Interviewer: The target is a transcription regulator from Lactobacillales, with this sequence: MNLTEKRQKVIHALSNTTRLNVLEALREKEMTVTELLNETKSGQSNLSQHLSCLRDCGLITSRKEGKYIYYSLTTPELNHLLEVIDATVDSMHWSPTEDIHCDTYIN

The starting minibinder is: DLEELFRASQENEGEAYGFLDELLNSGGLEAGRRIRRRAEAGDEEAARFLERIAELAGMEMPESEEDWDNFFAEFIVQMESAKRRLAAQ

Modelled complex:
């Protein structure tokens, strides 16, 4: 894959609420699937699909220790990326009552 | 291997493939708990299924309720990755 294709994979991986919640939880510490279920309040089959997506895209990694597999962020740069995303959103000064319809815009 | 297990399950409605379908498409952890209870009650097909998926996933057989939940959740993660690899062909 070229750089543009890699960027699209990362952007796709980030464009889901459950996947963002997983990444946020993993900023604190590495976690098992059941710990992530508790932290994200997600249904188990849905969470497993999102974990596999995040791992296959390389945003999270795993290691086996005994009977458990622990997930973590692949790189500390993901912390920085999430911080920059938050700062960018803050800089847009969206009001609390403003609805954003970028996916429904028409001419 | 996990890809071969998934492909075979798409072509068959046998008891073992029914277990896989329940895990992946309907019940998740609750389906896993049902399959485990059937194996504990003497269902040999359920028992063989659990041993087979543990072997294919490189996972140890669990001993506690929490261990079983983690086992099924992780197996589903691995199966979702296998499904994506097959879809990419």
């Amino acid at each position: 894959m070229n750089l543009t294709e890699k960027r699209q994979k990362v952007i796709h991986a980030l464009s889901n609420t459950t996947r963002l919640n997983v990444l946020e939880a993993l900023r604190e510490k590495e976690m098992t699937v059941t710990e992530l279920l508790n932290e994200t309040k997600s249904g188990q089959s849905n969470l497993s699909q999102h974990l596999s997506c995040l791992r296959d895209c390389g945003l999270i990694t795993s290691r086996k220790e005994g009977k458990y597999i622990y997930y973590s962020l692949t790189t500390p740069e993901l912390n920085h990326l999430l911080e920059v995303i938050d700062a960018t959103v803050d800089s847009m000064h969206w009001s609390p009552t403003e609805d954003i319809h970028c996916d429904t815009y028409i001419n | 291997d996990l890809e071969e297990l998934f492909r075979a399950s798409q072509e068959n409605e046998g008891e073992a493939y029914g277990f896989l379908d329940e895990l992946l498409n309907s019940g998740g952890l609750e389906a896993g708990r049902r399959i485990r209870r059937r194996a504990e009650a003497g269902d040999e097909e359920a028992a063989r299924f659990l041993e087979r998926i543990a072997e294919l996933a490189g996972m140890e057989m669990p001993e506690s309720e929490e261990d079983w939940d983690n086992f099924f959740a992780e197996f589903i993660v691995q199966m979702e990755s296998a499904k994506r690899r097959l879809a990419a062909q």

Designer: Every structure and outcome here comes from computer prediction, with nothing measured in a lab.

Interviewer: True or false: the binder's E66Y variant would outperform the starting design.

Designer: False, the two are predicted to tie. Glu66, in the binder's fifth helix, only grazes the target's Tyr68, whereas tyrosine rests against it. The added aromatic contact brings no evident benefit, so the starting design stays.

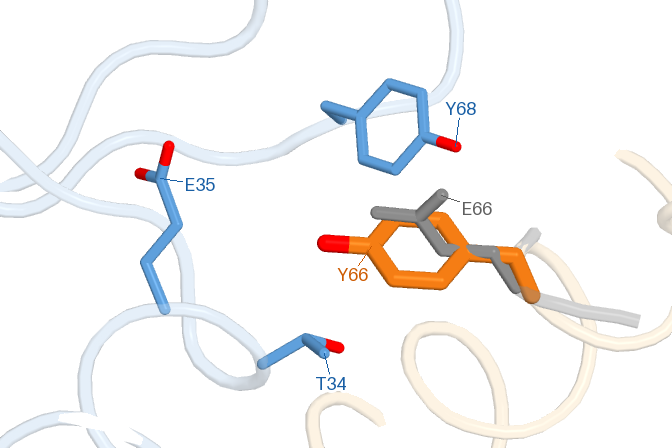
E66Y is shown with the old side chain gray, the new one orange, and target residues Thr34, Glu35 and Tyr68 blue. Each close-up shows one of several predicted models, with close polar atoms joined by dashes; the text follows the consensus of the predictions, so the two can differ.

Interviewer: Is E60R+E80P likely to be harmful to binding?

Designer: Yes, likely very harmful. The binder's loop residue Glu60 lies against the target's Lys67, and its helical Glu80 against the target's Gln49. The variant has no reliable placement on the target. Arginine could repel the lysine and proline could disrupt the fifth helix, but this step cannot separate the two.

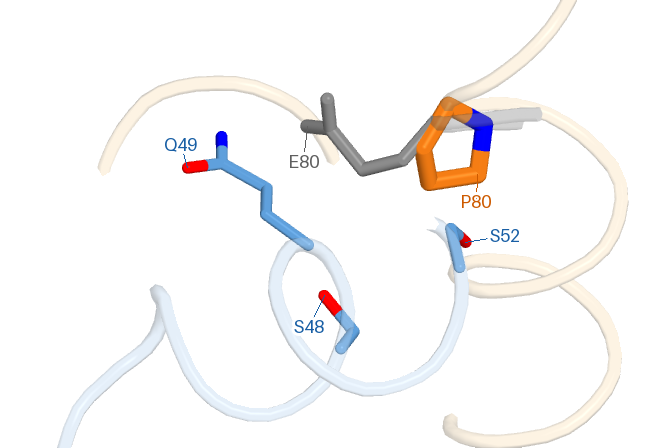
E80P is shown with target residues Ser48, Gln49 and Ser52.

Interviewer: How would you rate E74K as a modification?

Designer: Very harmful, most likely. From the binder's fifth helix, Glu74 forms a salt bridge with the target's Arg55, touches its Ile69 and hydrogen-bonds to its Tyr71. With lysine, the docking becomes uncertain. A positive charge plausibly suits this patch poorly, and lysine cannot accept a hydrogen bond as glutamate does.

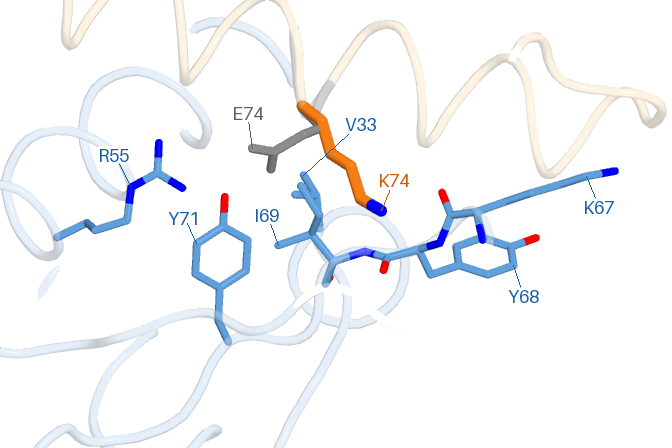
E74K is overlaid on the earlier design's pose, with target residues including Arg55, Ile69 and Tyr71.

Interviewer: Is the interaction likely to be reinforced by A73L?

Designer: Yes, likely reinforced a great deal. Ala73, also in the fifth helix, sits against the target's Val33. Leucine keeps that contact and adds a backbone hydrogen bond with the target's Ser48. The binder's Glu74 now settles against the target's Val33 and Tyr71, giving up its salt bridge. The larger hydrophobic side chain probably fills the space beside Val33 better. This becomes the best design so far.

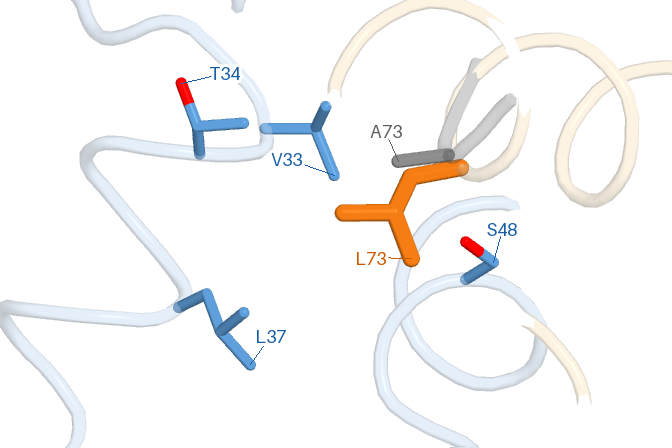
A73L is shown with target residues Val33, Thr34, Leu37 and Ser48.

Interviewer: True or false: adding A8R would outperform the best design so far.

Designer: False, a tie is expected. Position 8 is in the binder's first helix, where neither alanine nor arginine keeps contact with the target. The substitution is dropped.

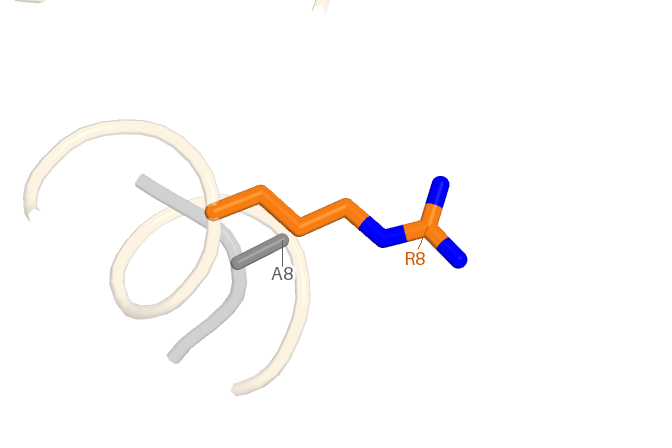
A8R is shown, with no target residue near enough to draw.

Interviewer: Is N70Q+L73M likely to hurt binding?

Designer: Yes, likely harmful. In the binder's fifth helix, Asn70 touches the target's Tyr68, and glutamine also reaches its Thr32, Val33 and Thr34. Met73 meets the target's Val33 and Gln44 but loses the backbone hydrogen bond. The binder's Glu74 regains its salt bridge and loses the packing that came with leucine. Branched leucine may fit better than flexible methionine, though either substitution could be responsible. Neither is kept.

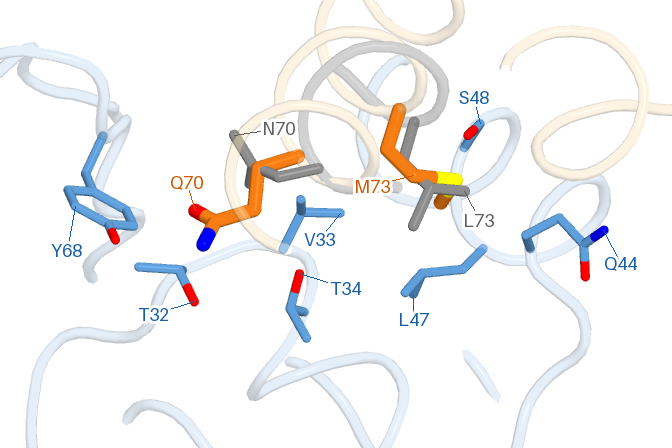
N70Q+L73M is shown with target residues including Val33, Thr34, Gln44 and Tyr68.

Interviewer: Rate D21N for its effect on binding.

Designer: Beneficial, most likely. It removes a negative charge from the binder's second helix, but neither aspartate nor asparagine steadily touches the target, so the contacts do not explain the gain. The best design so far now carries D21N+A73L.

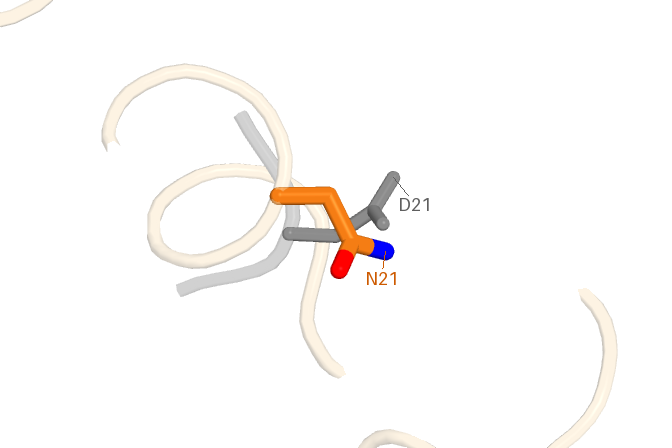
D21N is shown, with no target residue within drawing range.

Interviewer: Is F75L likely to reinforce the interaction?

Designer: No, it likely undermines it. Although position 75 is in the fifth helix, neither side chain has a lasting target contact, and the binder's Leu29 actually gains contact with the target's Gln44. Phenylalanine may support the binder's own fold, but that is conjecture. Phe75 stays.

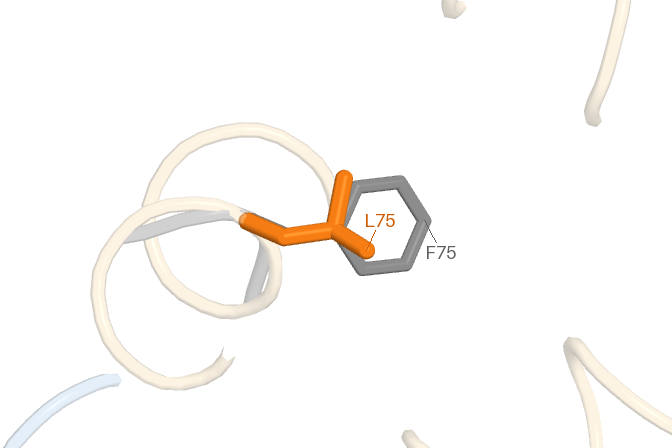
F75L is shown, with no target residue close enough to include.

Interviewer: True or false: the G27Y variant would outperform the best design so far.

Designer: False, it is predicted to underperform. Gly27, in a binder loop, brushes the target's Asn46. Tyrosine finds no stable partner there, and the binder's Glu80 loses a hydrogen bond to the target's Gln49. The loop may need glycine's backbone freedom, and glycine is retained.

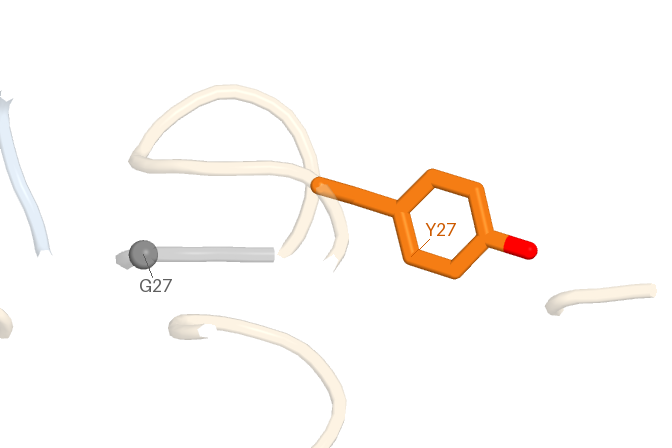
G27Y is shown with the old binder overlaid on the new pose and no target residue near enough to draw.

Interviewer: Is R84N likely to be harmful to binding?

Designer: Yes, likely severely so. Arg84, late in the binder's fifth helix, hydrogen-bonds to the side chain and backbone of the target's Ser52 and forms a salt bridge with its Asp56. Asparagine scarcely reaches Asp56, and the binder's Val77 also loses contact with Ser52. New contacts elsewhere do not compensate, which suggests that arginine's length and positive charge matter.

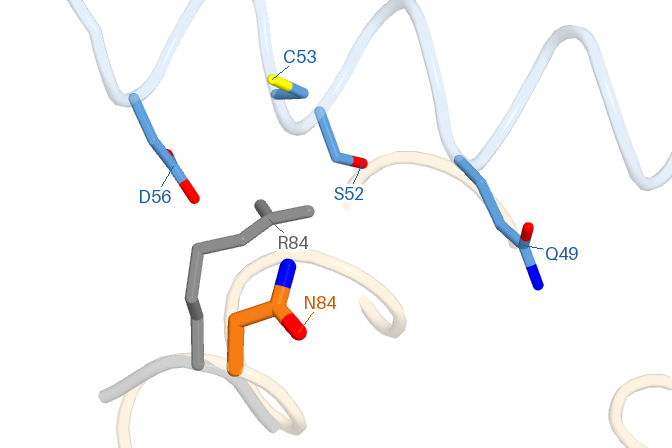
R84N is shown with target residues Gln49, Ser52, Cys53 and Asp56.

Interviewer: How do you rate D67T+R84Q?

Designer: Very harmful, most likely. Asp67, in the binder's fifth helix, has a salt bridge to the target's Lys67 and a hydrogen bond to its Tyr68, while threonine merely leans on that ring. Gln84 keeps none of arginine's contacts, and new bonds from the binder's Leu29, Glu60 and Met61 do not rescue the design. Given the previous step, losing arginine could account for much of the drop.

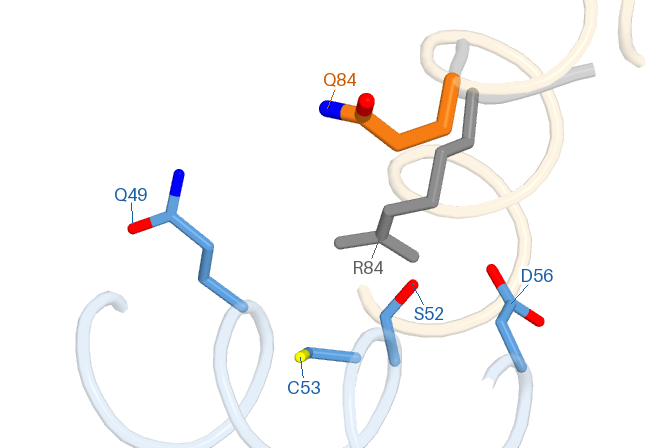
R84Q is shown with target residues Gln49, Ser52, Cys53 and Asp56.

Interviewer: Is the interaction likely to be reinforced by E63S?

Designer: No, likely left as is. The binder's loop residue Glu63 forms a salt bridge with the target's Lys67, which serine only skims. The binder's Asp67 also lets go of that lysine and trades its hydrogen bond from the target's Tyr68 to Thr34. However, the binder's Glu66 now pairs with Lys67, so neighbouring acids seem able to cover for each other. Glu63 stays.

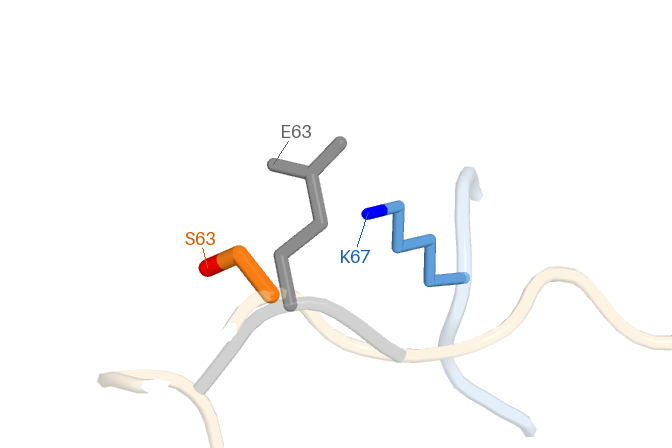
E63S is shown with target residue Lys67.

Interviewer: True or false: E74I would improve on the best design so far.

Designer: False, it is predicted to fall far short. The binder's Glu74 lies against the target's Val33, Ile69 and Tyr71 and hydrogen-bonds to that tyrosine. With isoleucine, no dependable complex emerges. A hydrophobic residue looks reasonable among those neighbours, but the site apparently needs glutamate's polar tip too.

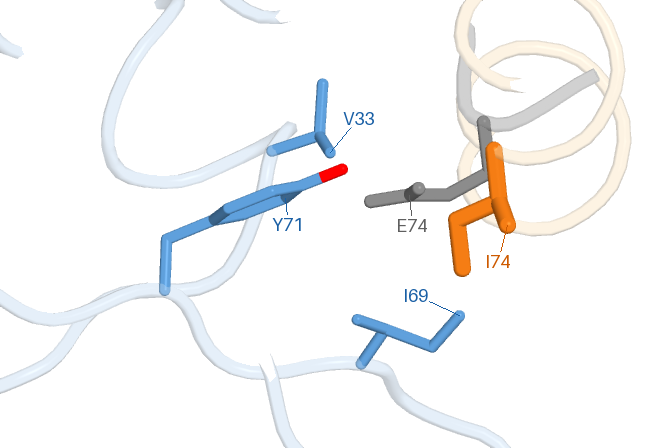
E74I is shown with target residues Val33, Ile69 and Tyr71.

Interviewer: Is D69N+R84E likely to harm binding?

Designer: Yes, likely by a wide margin. Asp69, in the binder's fifth helix, has only a glancing contact with the target's Thr34, and asparagine has no steady one. Glu84 loses arginine's bonds to the target's Ser52 and Asp56, and may be repelled by that aspartate. Position 84 is the likelier cause, although D69N is not tested alone.

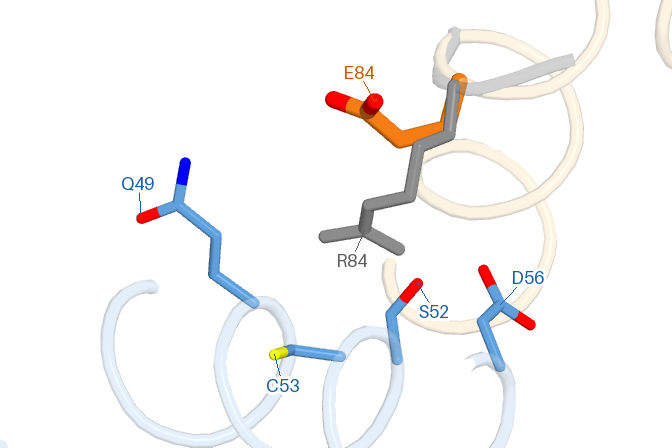
R84E is shown with target residues Gln49, Ser52, Cys53 and Asp56.

Interviewer: Rate N70F+L73A as a modification.

Designer: Very harmful, most likely. Beforehand, the binder's Asn70 rests on the target's Tyr68, and its Leu73 engages the target's Val33 and Ser48. The variant cannot be placed with confidence, so its contacts are unknown. Undoing the earlier leucine gain probably contributes, while the effect of the bulky phenylalanine remains unclear.

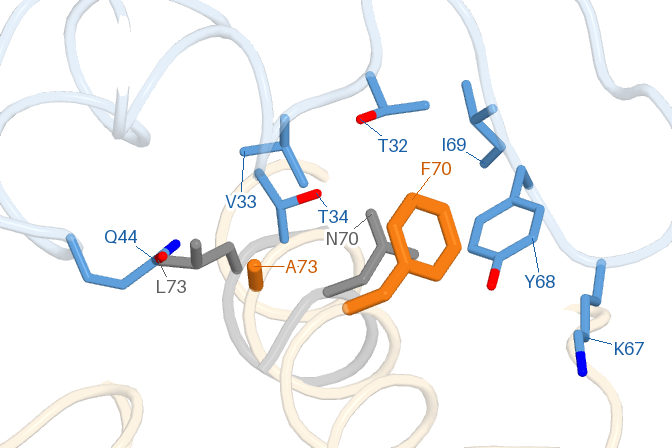
N70F+L73A is shown with target residues including Val33, Thr34 and Tyr68.

Interviewer: Is S64T+I76M likely to reinforce the interaction?

Designer: Yes, likely reinforced. Binder loop position 64 has no persistent target contact with either residue. In the fifth helix, Ile76 presses on the target's Ser48, while methionine lightly touches its Gln44 and Ser48. The binder's Leu29 gains a backbone hydrogen bond with that Gln44, and its Glu60 and Glu63 close against the target's Lys67, though its Asp67, Leu73 and Glu80 lose polar contacts. The binder may settle differently, but neither substitution can take the credit alone. Both are carried forward.

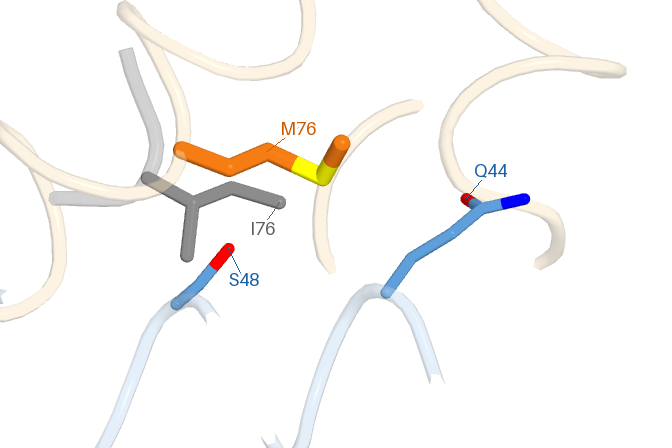
I76M is shown with target residues Gln44 and Ser48.

Interviewer: True or false: E74M+E80H would outperform that design.

Designer: False, it is expected to underperform badly. The binder's Glu74 hydrogen-bonds to the target's Tyr71, and its Glu80 lies along the target's Ser48 and Gln49. The variant has no trustworthy bound arrangement. Like lysine and isoleucine, methionine lacks the carboxylate that position 74 seems to need, though histidine may add to the damage.

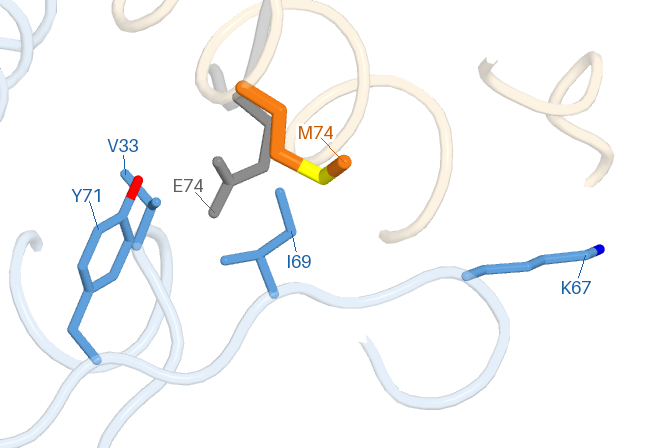
E74M is shown with target residues Val33, Lys67, Ile69 and Tyr71.

Interviewer: Is L73A alone likely to be harmful?

Designer: Yes, likely very harmful. In the best design so far, Leu73 nestles among the target's Val33, Thr34, Leu37 and Gln44, whereas alanine reaches only Val33. The binder's Leu29 and Asn70 also lose hydrogen bonds, and its Glu74 parts from Val33. Leucine appears both to fill this patch and to steady the surrounding contacts, so it stays.

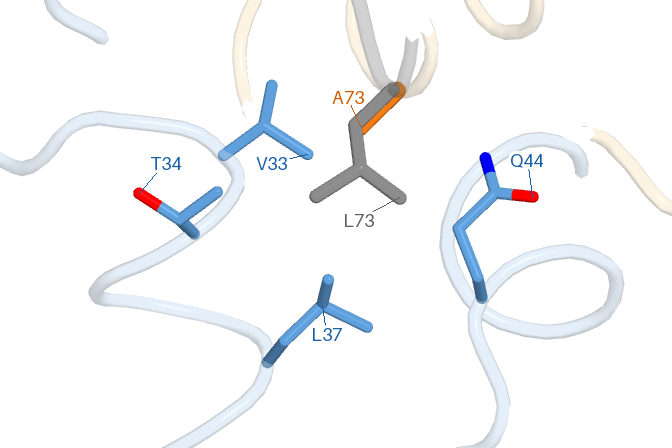
L73A is shown with target residues Val33, Thr34, Leu37 and Gln44.

Interviewer: Which design comes out best overall?

Designer: The one carrying D21N+S64T+A73L+I76M, which has a confidently modelled interface and is predicted to bind far better than the start. Its sequence is: DLEELFRASQENEGEAYGFLNELLNSGGLEAGRRIRRRAEAGDEEAARFLERIAELAGMEMPETEEDWDNFFLEFMVQMESAKRRLAAQ

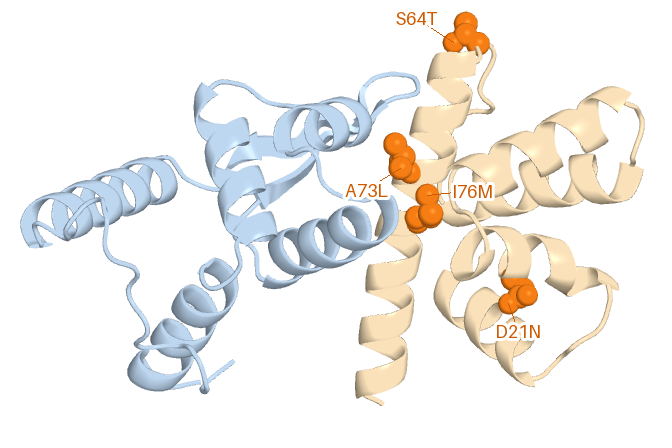
The whole final complex is shown with the target pale blue, the binder pale orange and the side chains that differ from the start as orange spheres.

Interviewer: What does this target want from a binder?

Designer: The predictions favor an interface carried by the binder's fifth helix, with leucine at 73 filling the patch around the target's Val33 and Leu37. They favor glutamate at 74 to hydrogen-bond with the target's Tyr71, and long, positive arginine at 84 to reach its Ser52 and Asp56. Between these, the binder's Val77 covers the target's Ser48, Leu51 and Ser52, although it is never varied.

Acidic binder residues gather around the target's Lys67, with some freedom over which supplies the salt bridge. Asn21 and the pairing of Thr64 with Met76 are also favored in the binder, for less clear reasons.

The predictions argue against shrinking Leu73 to alanine, making position 74 hydrophobic or positive, and swapping Arg84 for a shorter neutral or acidic residue. Proline within that helix looks risky, and the binder's Gly27 and Phe75 are best kept even though they have little contact with the target.